Scientist: The target is a pentapeptide repeat-containing protein from a Terriglobia bacterium.

Target sequence: MADNEHFELLMRDVDAWNRWREEHPKEKPDLAYAVMRGANLTLANLSWAQLREADLVLANLRGADLRHADLSGANLIGARLMGVDLAHANICGADLSTAEDLTEEQLRETRGDAFTKLPDELHAPENWASKNPKRRSMPKND

Starting binder: NKKKFSKKEEEELKKEIEERFKEIKEKAKKLSPWLQKRFEFIMKEGKKLSLEKQEEWADFLERMLKKRLERQKEREEEKQ

In silico complex, binder last:
């Protein structure tokens, strides 16, 4: 369950949240299962945050820092992700279908799996636990 | 409502966006170190996109820069 103090600070004022993150660099925010539908999280420092199974439907995450965040099972349907940094984030089982402005470059260093849902136009990076898609049909004897 | 640009129009748009990114970087020097790195990352990633998307990202960064500079000025006034 999300830490109520962390949740209230983030929802109250992202700029104050970011100042808190800069002043407390060793803290790992606990936002697991938090309900943040439609929240304005632009430029939020969510690096290292515990966001497991968080509800981020339609959240505005443009420019947010999600490096090393645990987003496993999170619902990001319709979230706006322009400029987001997902390096080393865990998005296994997360639902990013219909997310806006997500690029394949933003997925390159993520941890995802076969249950991660992506917008139709994007392909999962090769480093996920999926089959080896780059070798579709190597020549073999007939 | 996007249309194909001529080669000259593309070159002009690219130069305009490069100037906007330069100005954003310079003005962002007044922001906290973390925000400076955020802006730099976003501009770096934005340059990998189509010119249409780069323009959209520049618009976003300019709005956020203005808001953050206003918040910085307010904080400095509160410390007096």
């Amino acid at each position: 369950m999300a830490d109520n103090e962390h949740f209230e600070l983030l929802m109250r004022d992202v700029d104050a949240w970011n100042r808190w993150r800069e002043e407390h660099p060793k803290e790992k925010p606990d936002l697991a299962y938090a309900v943040m539908r439609g929240a304005n999280l632009t430029l939020a420092n969510l690096s290292w945050a515990q966001l497991r199974e968080a509800d981020l439907v339609l959240a505005n995450l443009r420019g947010a820092d999600l490096r090393h965040a645990d987003l496993s099972g999170a619902n990001l349907i319709g979230a706006r992700l322009m400029g987001v940094d997902l390096a080393h984030a865990n998005i296994c089982g997360a639902d990013l279908s219909t997310a806006e402005d997500l690029t394949e470059e933003q997925l390159r260093e993520t941890r995802g799996d076969a249950f991660t849902k992506l917008p139709d136009e994007l392909h999962a990076p090769e480093n996920w636990a999926s089959k080896n898609p780059k070798r579709r049909s190597m020549p073999k004897n007939d | 409502n996007k249309k194909k640009f001529s080669k000259k129009e593309e070159e002009e748009l690219k130069k305009e966006i490069e100037e906007r990114f330069k100005e954003i970087k310079e003005k962002a020097k007044k922001l906290s170190p973390w925000l400076q790195k955020r802006f730099e990352f976003i501009m770096k990633e934005g340059k990998k996109l189509s010119l249409e998307k780069q323009e959209e990202w520049a618009d976003f960064l300019e709005r956020m820069l203005k808001k953050r500079l206003e918040r910085q000025k307010e904080r400095e006034e509160e410390k007096q």

Colleague: All structures and outcomes here are computed rather than measured, so real binding may differ.

Scientist: Binder residue F41, in helix 2, rests against the target's D85. Would you expect F41->H to loosen the binder's hold?

Colleague: No, it is predicted to tighten it. H41 only grazes the target's G83 and D85, but a polar ring probably suits an acidic neighbour better than a greasy one. This becomes the working design.

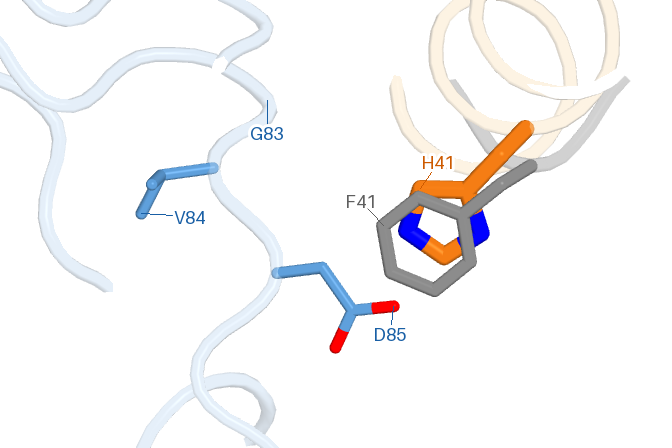
F41->H beside G83, V84 and D85, with the old side chain gray, the new one orange and target residues blue. Throughout, dashed lines are the polar contacts of just the one model drawn; the text follows the consensus of the predictions, so the two can differ.

Scientist: Further along helix 2, E45 brushes the target's E105. Does the binder attach better after E45->D?

Colleague: Yes, it attaches better in the prediction. D45 sits near the target's D85, still like charge beside like, so its own contacts don't explain the gain. The binder's W34 also picks up the target's E22. The edit is carried forward.

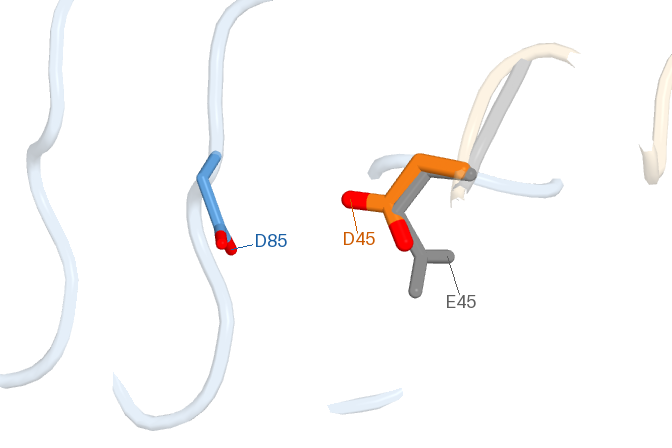
E45->D near the target's D85, with the old binder laid onto the new pose.

Scientist: R38, also in helix 2, hydrogen-bonds to the target backbone at G63 and G83, lies against D65 and forms a salt bridge with D85, though the target's R67 is close. What's the predicted binding outcome of R38->L?

Colleague: A large reduction, and the binder sits differently. L38 just skims the target's M82 and G83. Leucine has neither charge nor side-chain hydrogen-bond donors, so it likely removes an anchor. R38 stays.

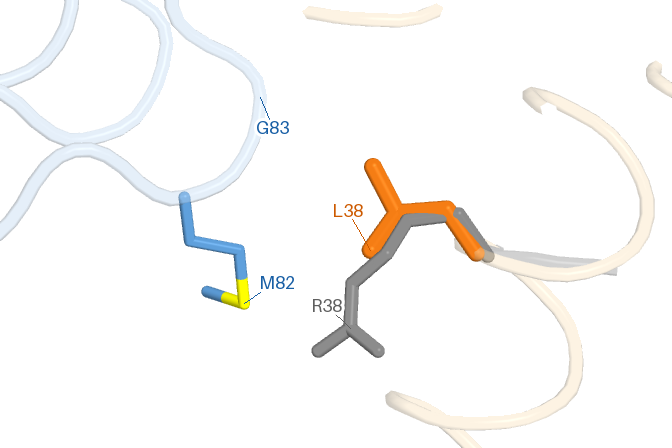
R38->L by the target's M82 and G83, with the old binder laid onto the new pose.

Scientist: F39 in helix 2 touches the target's L43. In helix 3, E56 is near the target's D101, R71 pairs with its D15, and R75 lies against its R19. Can I order F39->V, E56->A, R71->P and R75->L together without worrying about losing binding?

Colleague: No, binding is predicted to drop sharply. A56 grazes the target's M82, and the other new residues make no lasting contact. Losing the D15 salt bridge and putting proline in a helix are plausible causes, but no single edit can be blamed. None is kept.

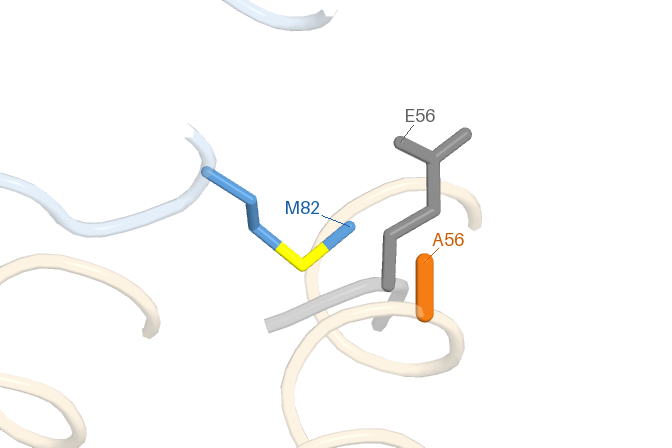
E56->A beside the target's M82.

Scientist: R68 in helix 3 lies against the target's D15, forms a salt bridge with it and hydrogen-bonds to the backbone of T42. I wonder whether R68->E makes a weaker binder.

Colleague: Yes, a much weaker one in the model. E68 puts a negative charge beside D15, probably turning attraction into repulsion, and the T42 bond goes. The edit is dropped.

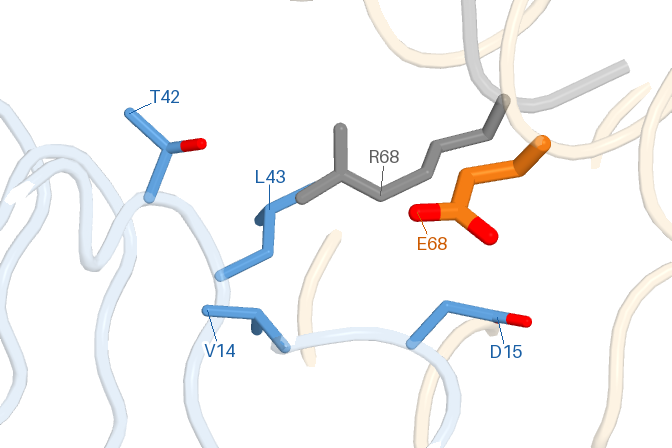
R68->E among the target's V14, D15, T42 and L43.

Scientist: M64, a turn earlier, touches the target's L43. Would you expect M64->I to loosen the hold?

Colleague: No, the predicted hold is essentially unchanged. I64 meets the target's T42 as well as L43, so one hydrophobic side chain seems to stand in for another. The working design keeps M64.

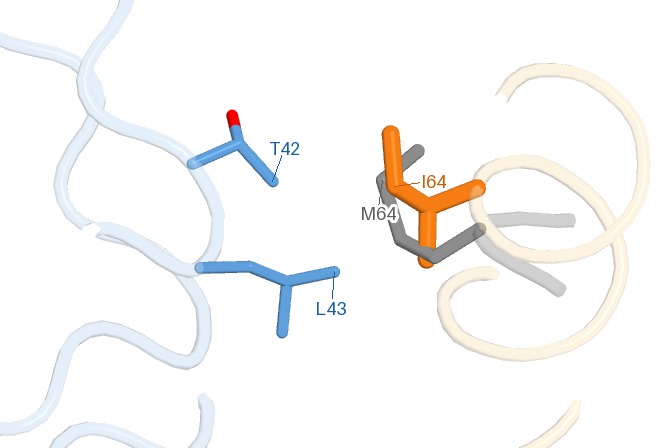
M64->I next to the target's T42 and L43.

Scientist: W34 in helix 2 lies against the target's N18, E22, L43, N45 and D65, and H41 brushes its R67. M64 and R68 are as before. Does the binder attach better with W34->F, H41->F, M64->E and R68->Q?

Colleague: No, it is predicted to attach less well. F34 loses L43 but adds a backbone hydrogen bond to E22. F41 rests on D85, E64 on T42 and L43, and Q68 hydrogen-bonds to D15. Undoing the earlier histidine gain may contribute, though the edits can't be separated. The set is discarded.

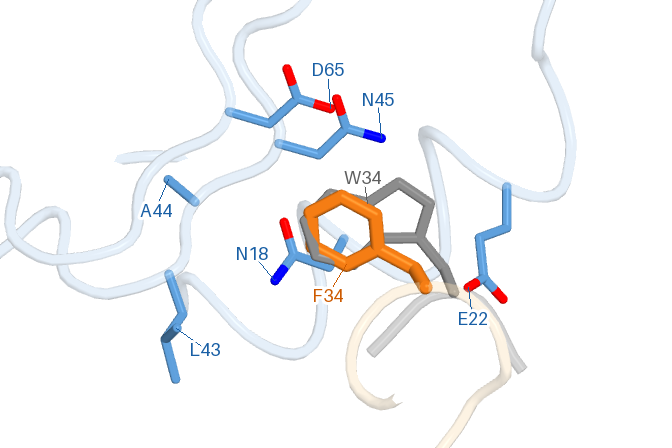
W34->F among the target's N18, E22, L43, A44, N45 and D65.

Scientist: R63 in helix 3 sits near the target's R62, another positive charge. What's the predicted outcome of R63->P?

Colleague: No meaningful shift. P63 has no lasting target contact. Relief from repulsion might be offset by proline straining the helix, or the position may matter little. R63 remains.

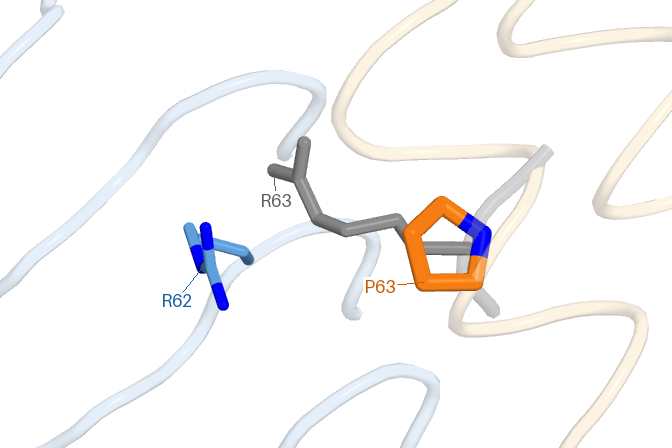
R63->P near the target's R62.

Scientist: I42 in helix 2 rests on the target's G63. Can I order I42->L without risking binding?

Colleague: No, the model says binding likely drops. L42 reaches both G63 and G83, but the binder's R38 loses its salt bridge to D85, L35 loses L43, and F60 loses M82. Leucine's different branching may unsettle its neighbours. I42 stays.

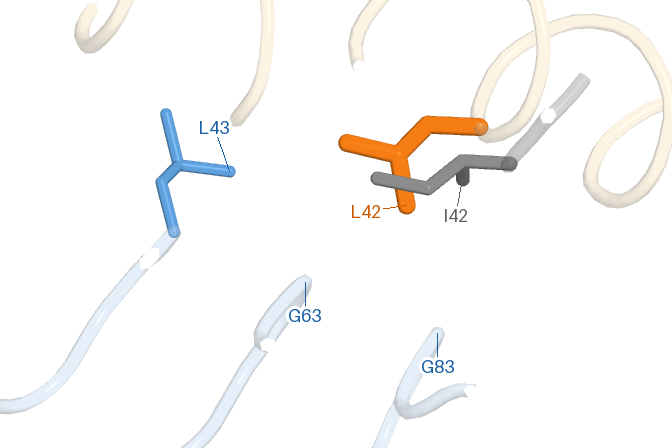
I42->L by the target's L43, G63 and G83.

Scientist: F60 in helix 3 lies on the target's R62, G63 and M82. Might F60->Y make a weaker binder?

Colleague: Yes, far weaker by prediction. Y60 keeps R62 and M82 but loses G63, while the binder's R38 parts from D85 and K48 from E105. The added hydroxyl may be too bulky or polar for this spot. It isn't kept.

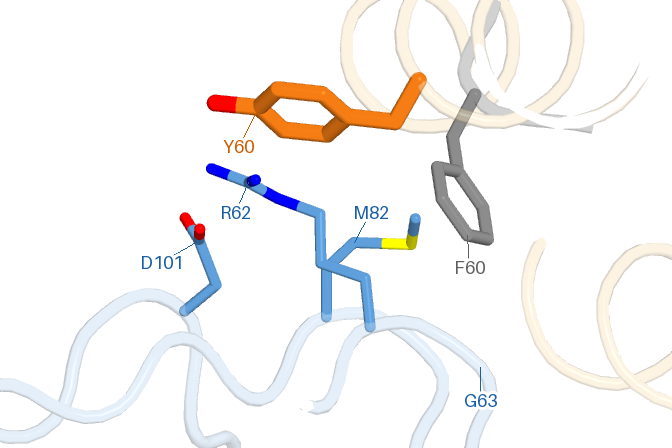
F60->Y among the target's R62, G63, M82 and D101.

Scientist: Among the binder's loop residues, S6 makes no lasting contact and L49 skims the target's T103 and E105. W34 still spans the patch around N45, and W57 in helix 3 covers the target's M82 and G83. Would you expect S6->P, W34->Y, L49->R and W57->F to loosen the hold?

Colleague: No, together they are predicted to tighten it. Y34 touches N18, E22, N45 and D65 and hydrogen-bonds to the target backbone at L43, A44 and N45. R49 bonds to the backbone of D101, F57 still covers M82 and G83, and P6 stays out of contact. The new polar contacts may help, but no edit can claim the credit alone. All four enter the working design.

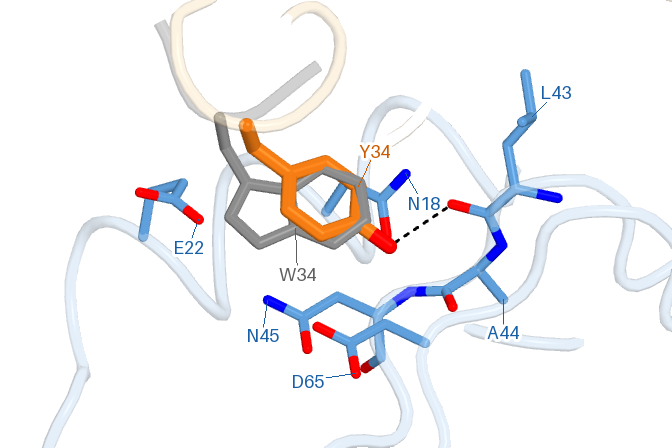
W34->Y among the target's N18, E22, L43, A44, N45 and D65.

Scientist: R68 keeps its salt bridge with the target's D15 but no longer bonds to T42. Does the binder attach better after R68->Q alone?

Colleague: No, about as before in the prediction. Q68 hydrogen-bonds to D15. Set beside the glutamate variant, this suggests a neutral polar partner is enough here, whereas an acid is costly. R68 is retained.

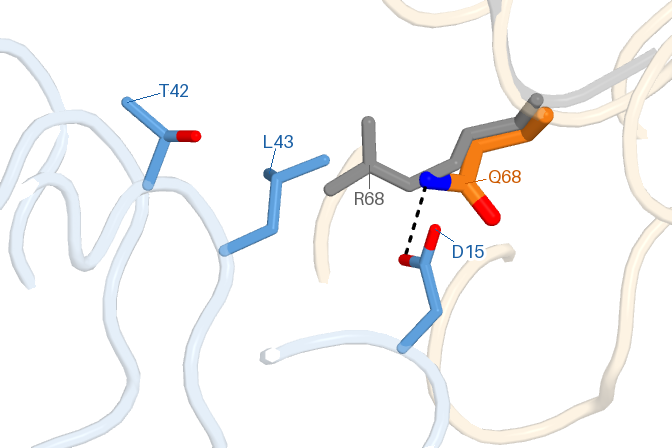
R68->Q near the target's D15, T42 and L43.

Scientist: I42 now touches both G63 and G83 of the target. What's the predicted outcome of I42->F?

Colleague: No real shift. F42 adds the target's M82, while the binder's F60 loses M82 and L43, so the ring may simply take over some of its neighbour's packing. Since leucine fared worse, shape seems to matter more than size. I42 stays.

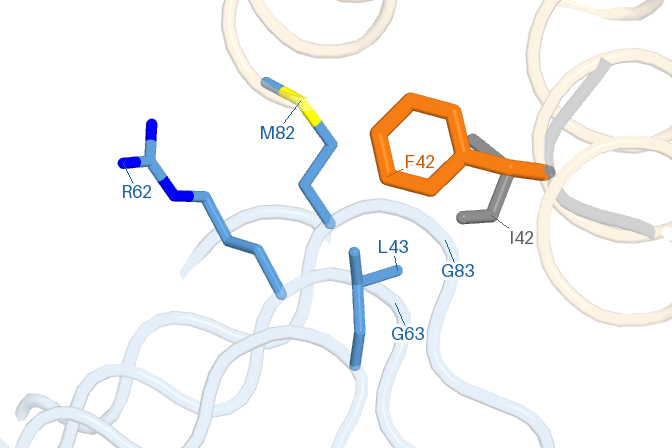
I42->F among the target's L43, R62, G63, M82 and G83.

Scientist: M64 still touches the target's L43. Can I order M64->Q without losing binding?

Colleague: Yes, predicted binding holds steady. Q64 lies against L43 too, so this position apparently needn't be strictly hydrophobic. With nothing gained, M64 remains.

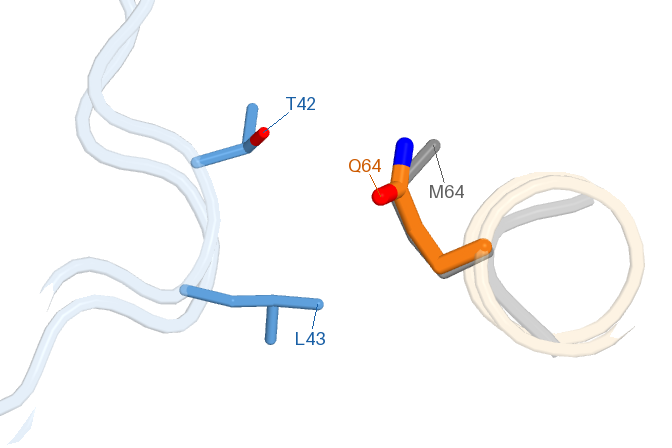
M64->Q beside the target's T42 and L43.

Scientist: R71 in helix 3 lies against the target's D15 and forms a salt bridge with it. Does R71->L make a weaker binder?

Colleague: Yes, the model makes it much weaker. L71 still touches D15 but can't pair with its charge. The binder's Y34 also loses N18 and its bonds to L43 and A44, though it gains one to D65. The salt bridge probably helps seat this end of the binder, and R71 stays.

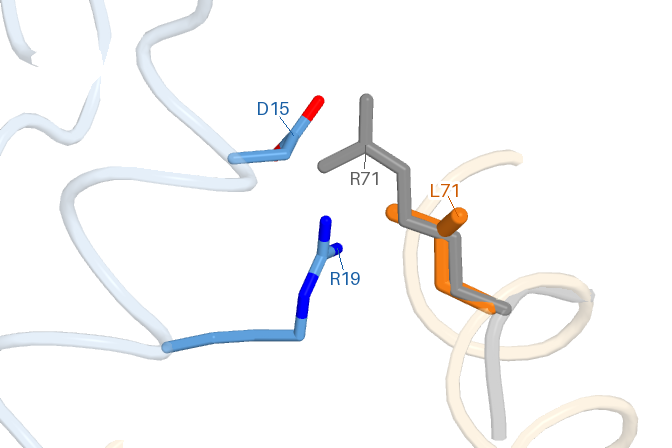
R71->L near the target's D15 and R19, with the old binder laid onto the new pose.

Scientist: F39 now only brushes the target's L43, R49 bonds to the D101 backbone, E56 sits near D101, and F60 covers T42, L43, R62 and M82. Would you expect F39->M, R49->N, E56->K and F60->M to loosen the hold?

Colleague: Yes, it is predicted to loosen. M39 grazes L43, N49 loses contact, K56 skims M82, and M60 keeps only R62 and M82. The binder's K53 also loses its salt bridge with D101. Weaker ties to D101 may be responsible, but the edits aren't isolated. None is adopted.

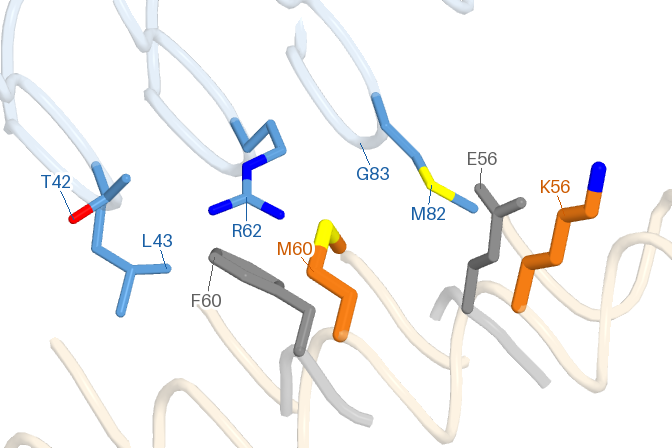
F60->M and E56->K by the target's T42, L43, R62, M82 and G83.

Scientist: Starting again from F60 on that same patch, does the binder attach better after F60->V?

Colleague: No, the prediction is about as before. V60 keeps the target's R62 and M82, and the binder's F39 now meets L43, perhaps compensating. A ring seems unnecessary, so tyrosine's trouble more likely came from its hydroxyl. F60 stays.

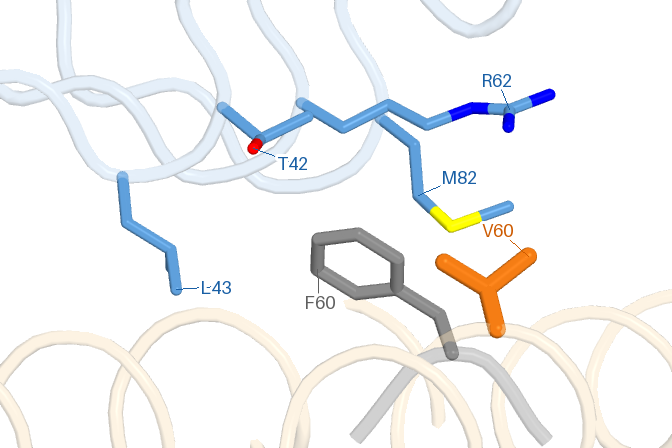
F60->V near the target's T42, L43, R62 and M82.

Scientist: Y34 hydrogen-bonds to the target backbone at L43, A44 and N45, and touches N18, E22, N45 and D65. What's the predicted outcome of Y34->F?

Colleague: No appreciable shift. F34 gives up those bonds but keeps the packing and adds A44. The ring therefore seems to matter more than the hydroxyl, whose bonds probably don't explain the earlier combined gain. Y34 remains.

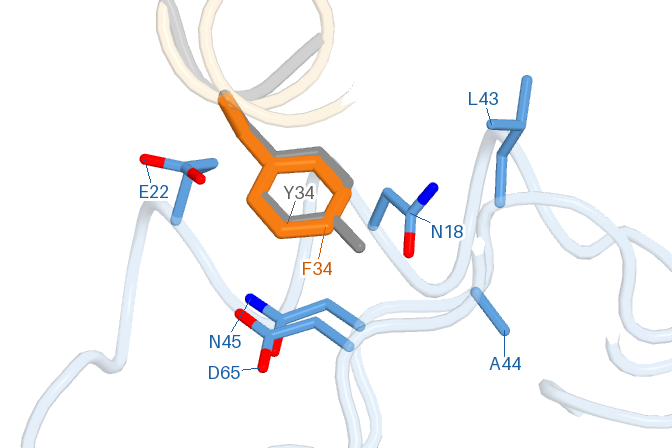
Y34->F among the target's N18, E22, L43, A44, N45 and D65.

Scientist: L65 in helix 3 has no lasting contact with the target. Can I order L65->V without worrying about binding?

Colleague: Yes, binding is expected to hold steady. V65 doesn't engage the target either, which probably explains it, and small contact changes elsewhere have no net effect. L65 stays.

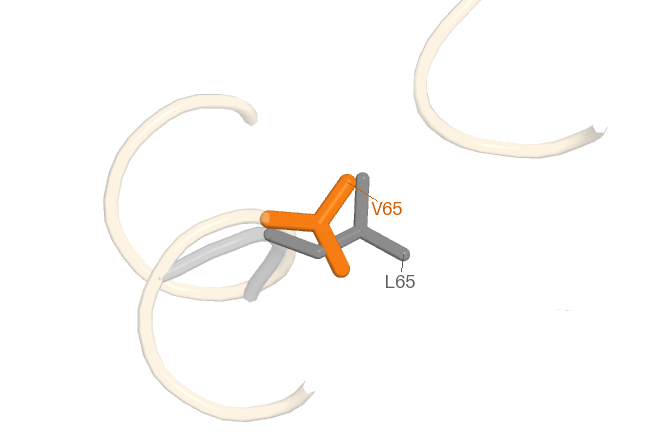
L65->V, with no target residue close enough to be drawn.

Scientist: Which design comes out best overall?

Colleague: The working design, carrying S6->P, W34->Y, F41->H, E45->D, L49->R and W57->F. It is predicted to bind far better than the start, with a confidently modelled interface.

Final binder: NKKKFPKKEEEELKKEIEERFKEIKEKAKKLSPYLQKRFEHIMKDGKKRSLEKQEEFADFLERMLKKRLERQKEREEEKQ

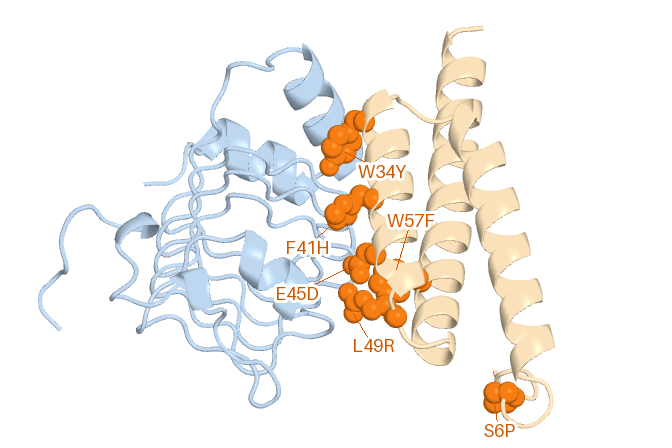
The whole final complex, with the target pale blue, the binder pale orange and side chains that differ from the start as orange spheres.

Scientist: So what does this target want from a binder?

Colleague: The predictions favor arginine at binder positions 38 and 71, the first bonding to the target backbone around G63 and G83, the second pairing with D15. Leucine at either is very costly. Position 68 also faces D15 and accepts arginine or glutamine.

Between these anchors, they favor an aromatic ring at 34 by the target's N45, isoleucine or phenylalanine at 42 over G63 and G83, and a nonpolar residue such as phenylalanine or valine at 60 against R62 and M82. Near D85, histidine at 41 and aspartate at 45 are preferred to the starting residues. R49 by D101 and F57 on M82 belong to the best design, though their separate worth is unknown. Positions 63, 64 and 65 tolerate the single edits tried.

The predictions argue against an acid at 68, leucine at 42 and tyrosine at 60, and against assuming that an extra contact means a tighter hold.